# Design review: a helical minibinder against a HicA family toxin

The surface covered by this binder runs from a loop carrying an arginine and a histidine, across β-strands lined with threonine and aliphatic side chains, to the side of a helix. It belongs to an addiction module toxin of the HicA family from an Actinomycetes bacterium.

Target sequence: MVDPRFPSMKAKQLRRVIDRLGYVRARKGSGSHQTLKAPGRPTIVWAHHDGATLAPGLVHAVLCKQIGLDVEEALALLSKKGR

Starting binder, 94 residues: MNEKEKEEEEEQKELEEQKDLIYEKMSILQRMLQKFFERGDYSPEEEKIMDQIEKQYAELTEMLNSPFSLEEMKEVLSSAQEFVDKVTKEYFLQ

Backbone model:
Amino acid sequence: MVDPRFPSMKAKQLRRVIDRLGYVRARKGSGSHQTLKAPGRPTIVWAHHDGATLAPGLVHAVLCKQIGLDVEEALALLSKKGR
Amino acid sequence: MNEKEKEEEEEQKELEEQKDLIYEKMSILQRMLQKFFERGDYSPEEEKIMDQIEKQYAELTEMLNSPFSLEEMKEVLSSAQEFVDKVTKEYFLQ
């Protein structure tokens, strides 16, 4: 179940949150997909252009299921987006 | 609870189960990429497999961001499982 406190947002906004967690491009793939890695965190795939709007369920999944943050930690990061 | 409400609850439960399976496959694909990175140097063939892993991950991500039918989700999940099994056998068990 998606926590209702998770917002939809533009991919660019979520990407800035991911970058603040230390994620950097691990390899240059053949397409628009990017593999990102960060020290001490799971590797993730980024497959969204900046203008895409991401549904709340996907925002929650990226931060909590794929990256593995606690819900409260994820929400705190989202409140600081663009900082 | 009437029959219409019962059917809607069963459909919603199945939809949520499919989404959980999508999250599971995405996690497996992430771990595969991590294993390739931990190995370090990798061949052009292995780079193609990593590209395919990224593509499969992106397809699963799209299922979460867009309205798809239950049947479409099951088809993508079946294809993803076949891909995961193939990569595991070729690169991680031998």
């Amino acid at each position: 179940m998606v926590d209702p406190r998770f917002p939809s947002m533009k991919a660019k906004q979520l990407r800035r949150v991911i970058d603040r967690l230390g994620y950097v491009r691990a390899r240059k793939g053949s397409g628009s997909h990017q593999t990102l890695k960060a020290p001490g965190r799971p590797t993730i795939v980024w497959a969204h252009h900046d203008g895409a709007t991401l549904a709340p369920g996907l925002v929650h999944a990226v931060l909590c299921k794929q990256i593995g943050l606690d819900v409260e930690e994820a929400l705190a990061l989202l409140s600081k987006k663009g900082r | 609870m009437n029959e219409k409400e019962k059917e809607e609850e069963e459909e919603q439960k199945e939809l949520e189960e499919q989404k959980d399976l999508i999250y599971e496959k995405m996690s497996i694909l992430q771990r595969m990429l991590q294993k390739f990175f931990e190995r370090g140097d990798y061949s052009p063939e292995e780079e193609k497999i990593m590209d395919q892993i990224e593509k499969q991950y992106a397809e699963l991500t799209e299922m979460l961001n867009s309205p798809f039918s239950l049947e479409e989700m099951k088809e993508v999940l079946s294809s993803a499982q076949e891909f995961v099994d193939k990569v595991t056998k070729e690169y991680f068990l031998q």

The binder has three helices and lays the first two against the target. Each mutant is built on the baseline, the best design so far, and compared with it. Nothing here is measured: the structures are computed, and every effect on binding is a judgment drawn from how a model rates the interface.

## Helix 3, away from the target

The first mutant, V76A, shortens a binder valine that makes no lasting contact with the target. Predicted binding is essentially unchanged. A76 also stays off the interface, which probably explains the result, and the starting design remains the baseline.

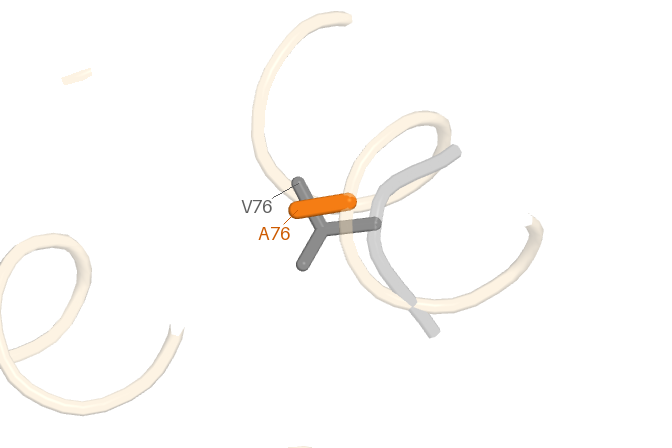
The V76A site, with the old side chain in gray and the new in orange; target residues, otherwise blue, are too distant to appear. The close-ups each come from a single predicted structure, whose polar contacts are dashed; only those that persist from model to model count as bonds in the text.

## Over the target's strands and R27 loop

L33Q/K55Q replaces a helix 1 leucine that grazes target T35, T43 and V45, and a helix 2 lysine that rests on target H33. The pair comes out level in the prediction and is not kept. Neither glutamine can be placed reliably, so the contacts offer no explanation.

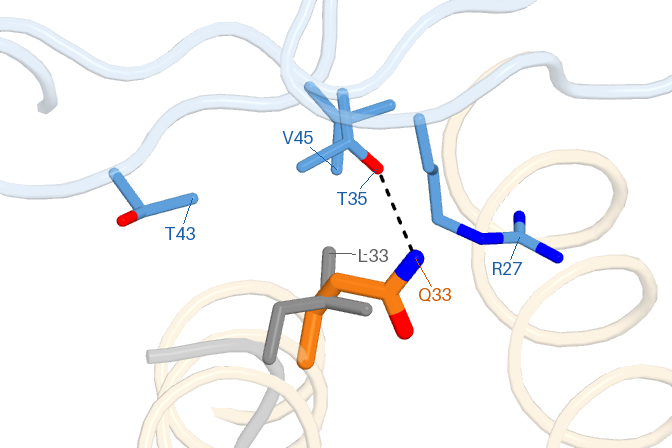
L33Q with target R27, T35, T43 and V45.

F37L edits a helix 1 phenylalanine that lies against target A26, R27, T35 and T43. It is predicted to boost binding greatly and becomes the baseline. L37 keeps to target A26 and R27, while binder L33 now settles onto target T35. The smaller side chain may let helix 1 seat better against the strands.

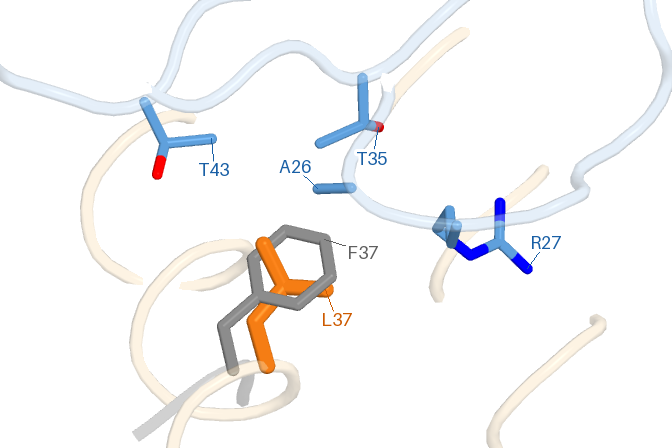
F37L with target A26, R27, T35 and T43.

L37F/E47W restores the ring in place of that leucine and replaces binder E47, whose backbone hydrogen-bonds to target R27. This mutant falls far behind in the prediction. F37 touches target A26, R27, T35 and K37, W47 leans on target R27, and binder D51 gains hydrogen bonds to target S30, but binder L33 leaves target T35. Undoing F37L probably explains much of the loss; the tryptophan's share is unknown.

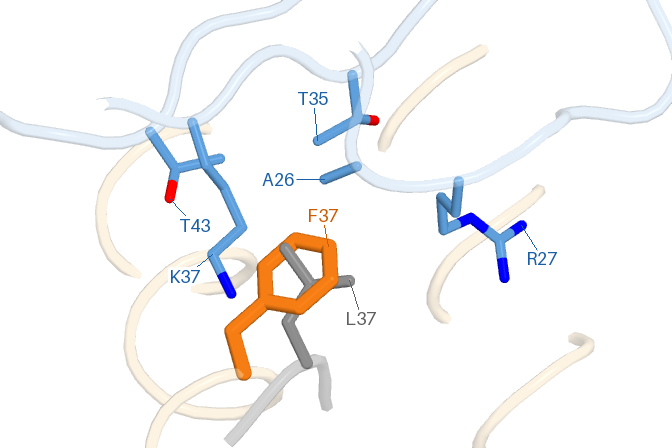
L37F among target A26, R27, T35, K37 and T43.

E54P/K55R alters the middle of helix 2. Binder E54 forms a salt bridge with target R27, hydrogen-bonds to T35 and lies against H33 and V45; binder K55 also touches that histidine. The edits are predicted to diminish binding sharply, and neither new residue has a dependable position. Proline removes the carboxylate and tends to break helices, making it the likelier cause, though the edits are not separated.

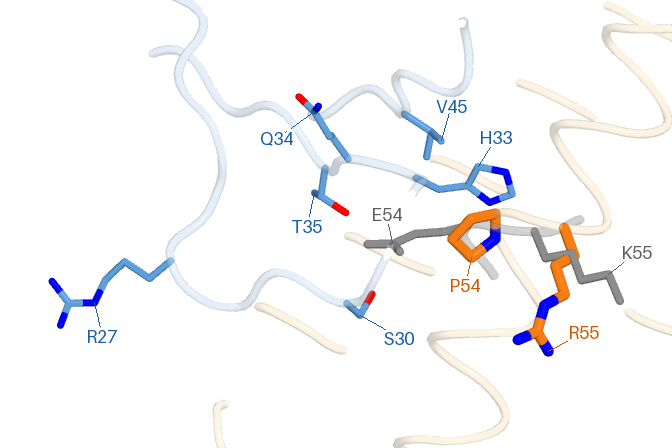
E54P/K55R near target R27, H33, T35 and V45.

## Between the target's strands and helix

In Y23V/Q30R, the outgoing tyrosine rests on target A61 and K65, and the glutamine hydrogen-bonds to the backbones of target T43 and Q66. The prediction hardly moves, so the baseline stands. V23 reaches only K65, while R30 lies along target P42, T43 and I44 and hydrogen-bonds to Q66. Binder S27 and D51 gain hydrogen bonds to target Q66 and S30, respectively. Gains and losses may cancel.

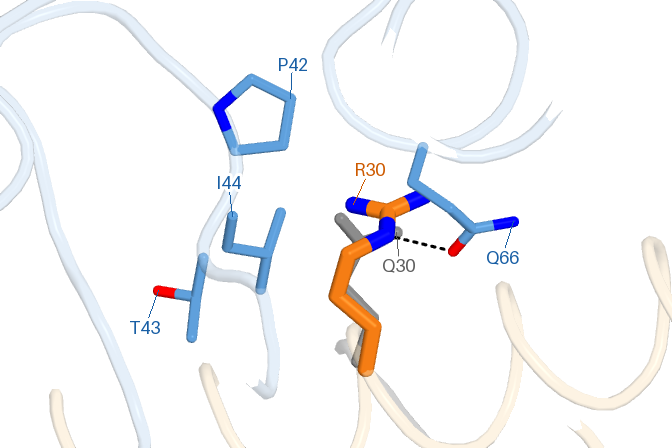
Q30R with target P42, T43, I44 and Q66.

T61H puts a ring in place of a helix 2 threonine that touches target L58. It comes out behind in the prediction. H61 keeps L58 and both contacts and hydrogen-bonds to target H48, but helix 1 rearranges its contacts. Binder M26 loses target Q66, and binder Q30 trades its bonds to the target's T43 and Q66 backbones for the V45 backbone and Q66 side chain. Accommodating the rigid ring may cost more than the new bond returns.

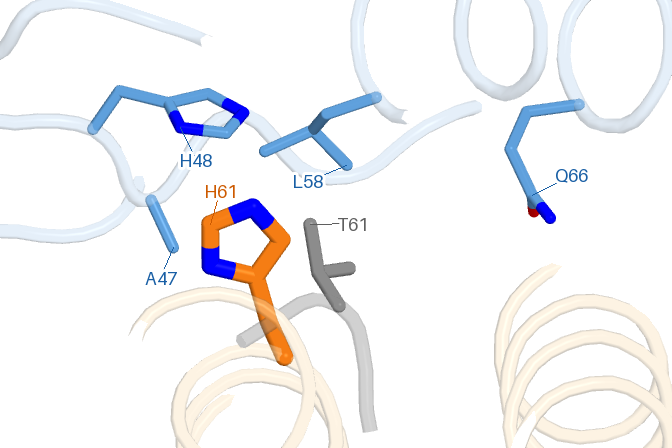
T61H with target A47, H48, L58 and Q66.

## Around target R27 and T35

E47D shortens the binder glutamate whose backbone bonds to target R27. Predicted binding holds steady, and the edit is set aside. D47 keeps that bond and adds a salt bridge to the arginine, but binder L33 and L37 lose their packing against target T35 and R27, respectively, perhaps offsetting the gain.

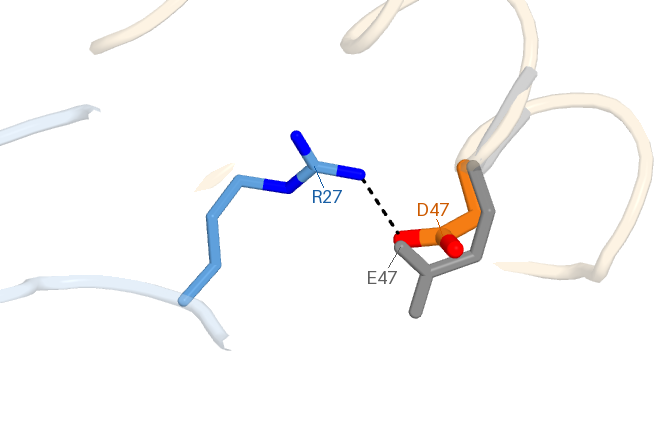
E47D beside target R27.

Q30E/L33F changes the glutamine bonded to the target's T43 and Q66 backbones, along with the leucine lying on target T35 and T43. A large drop in predicted binding follows. E30 holds only T43, and F33 meets target R27 and T35, while binder L37 and E47 both lose their contact with R27. The ring may crowd the arginine, or the new charge may sit poorly near backbone carbonyls; either edit could be responsible.

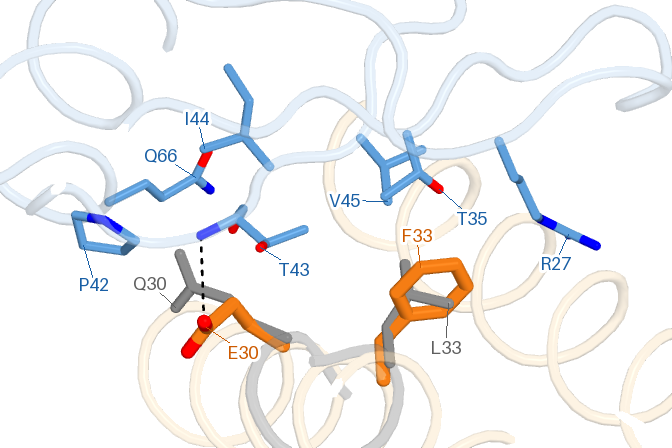
Q30E/L33F with target R27, T35, T43 and Q66 among the surrounding residues.

E54Y exchanges only the glutamate that links target R27 and T35 and touches H33 and V45. The mutant lands far behind in the prediction, with no trustworthy placement for the tyrosine. Since tyrosine can still pack and hydrogen-bond, the site seems to need the glutamate's charge, its slimmer shape, or both.

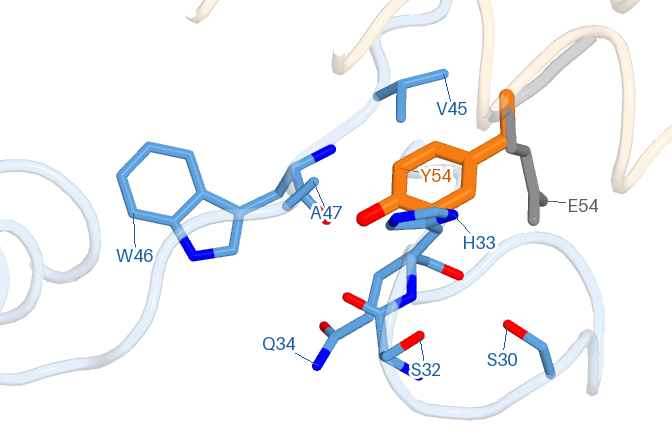
E54Y laid onto the baseline's pose, near target S30, H33, Q34 and V45.

L37M swaps the leucine on target A26 and R27 for a longer, unbranched side chain. It is predicted to diminish binding. M37 keeps A26 but gives up R27 for target T35. Phenylalanine also reaches T35 and also trails leucine, suggesting that a compact side chain confined to A26 and R27 fits best.

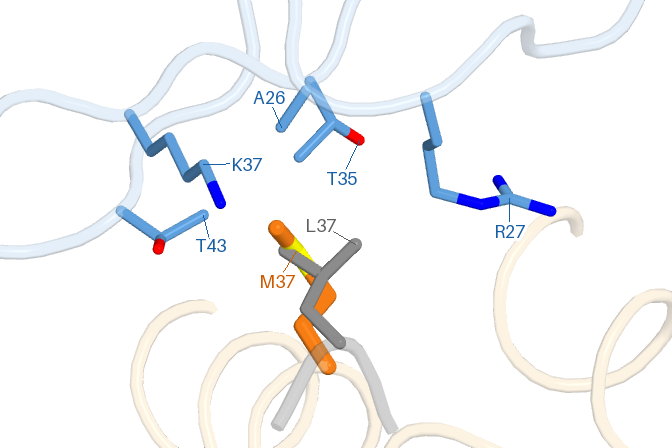
L37M with target A26, R27, T35, K37 and T43.

## Along the binder's helix 2

T61L/K89R replaces the threonine on target L58 and a helix 3 lysine with no regular target partner. The predicted result is a tie, and neither edit is carried forward. L61 simply touches L58 as before and R89 stays clear of the target, so extra hydrophobic bulk at binder position 61 appears to add little.

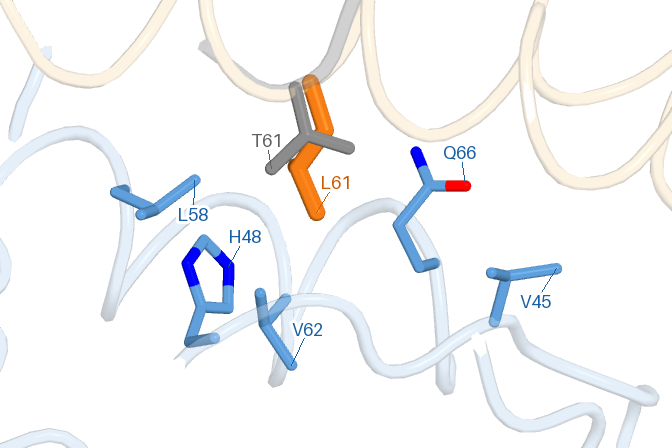
T61L with target V45, H48, L58, V62 and Q66.

E47P/E54L removes glutamates that both engage target R27, E47 through its backbone and E54 through a side chain that also meets target H33, T35 and V45. Predicted binding falls steeply, and the positions of both replacements are uncertain. Proline may contribute, but every mutant lacking E54 fares similarly, which points to the missing carboxylate.

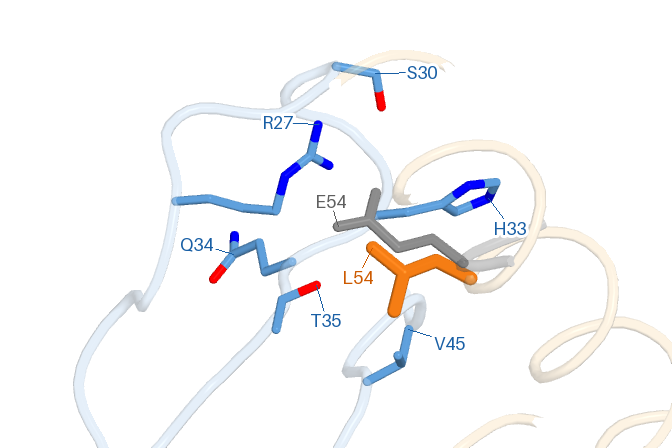
E54L laid onto the baseline's pose, near target R27, H33, T35 and V45.

T61Q gives a longer polar side chain to the position where threonine rests on target L58. It comes out far ahead in the prediction and joins F37L in the baseline. Q61 retains L58 and hydrogen-bonds to target H48 and Q66. Binder Q30 shifts its packing from target T43 to Q66, and binder Y23 loses target A61. A flexible amide plausibly spans a polar gap that threonine is too short for, leucine cannot bond across, and histidine fits awkwardly.

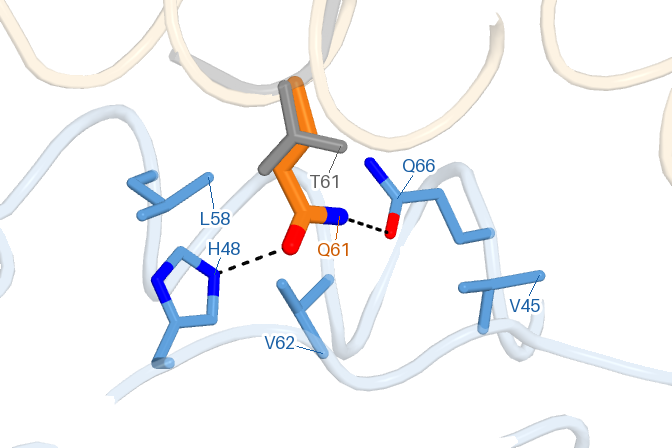
T61Q with target V45, H48, L58, V62 and Q66.

## The rim near target K65 and A55

S27R/K35R places arginines at helix 1 positions that have no persistent target contact. It makes no clear difference to predicted binding and is not retained. The binder's new R27 just brushes target K65, and its R35 finds no partner. Binder Y57 gains contact with target Q66 as binder K55 loses target H33, apparently an even exchange.

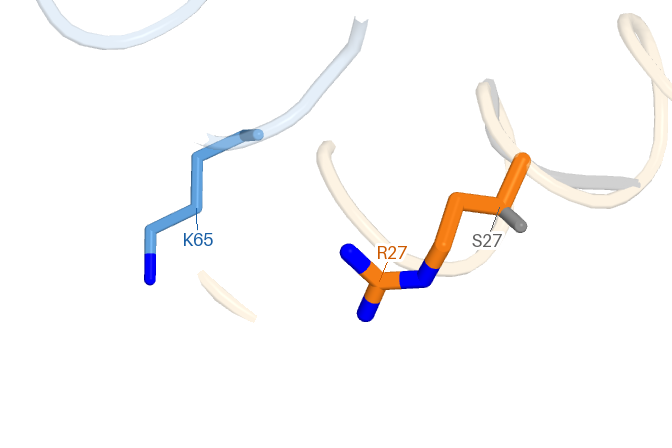
Binder edit S27R beside target K65.

S27R/S66E pairs the same helix 1 edit with one in the loop after helix 2; neither serine holds a steady contact with the target. This mutant is predicted to boost binding and becomes the baseline. Binder E66 rests on target A55, binder R27 again skims target K65, and binder Y57 again gains target Q66. The previous tie hints that S66E matters, perhaps by extending the interface, but it is never tested alone.

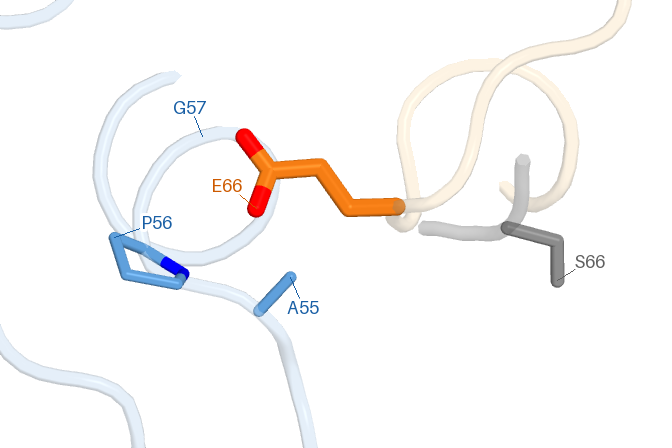
S66E with target A55, P56 and G57.

## The interface as a whole

The best design is the starting binder with S27R/F37L/T61Q/S66E. It comes out far ahead of the start in the prediction, with a confidently modelled interface.

Final sequence: MNEKEKEEEEEQKELEEQKDLIYEKMRILQRMLQKFLERGDYSPEEEKIMDQIEKQYAELQEMLNEPFSLEEMKEVLSSAQEFVDKVTKEYFLQ

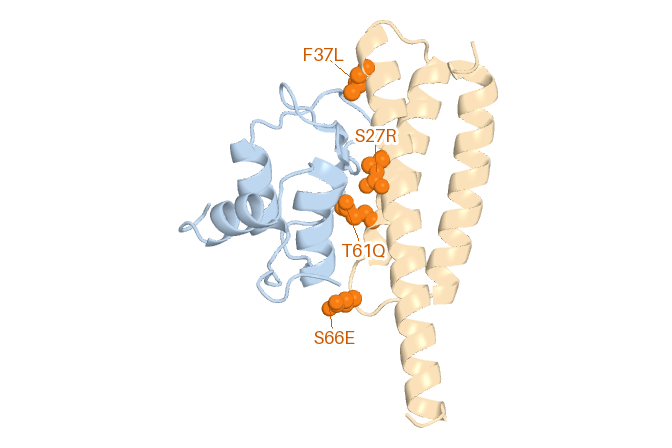
The final complex, with the target in pale blue, the binder in pale orange and the side chains that differ from the start as orange spheres.

The predictions favor an acidic patch around target R27. Binder E47, D51 and E54 all form salt bridges with it in the final model, and E54, which also bonds to target T35, looks the most important to preserve. Aspartate is tolerated at binder position 47. Next to this patch, compact hydrophobic packing is favored, with leucine preferred to phenylalanine or methionine at binder position 37, and binder L33 lying on target T35 and T43.

Toward the target's helix, the predictions favor neutral amides: binder Q61 bridging target H48 and Q66, and binder Q30 bonding to the target backbone, although arginine at 30 is tolerated alongside Y23V. At the rim, binder R27 and E66 are favored as a pair. The changes to avoid, on these predictions, are replacing E54, putting a longer or aromatic side chain at 37, using histidine at 61, and combining Q30E with L33F.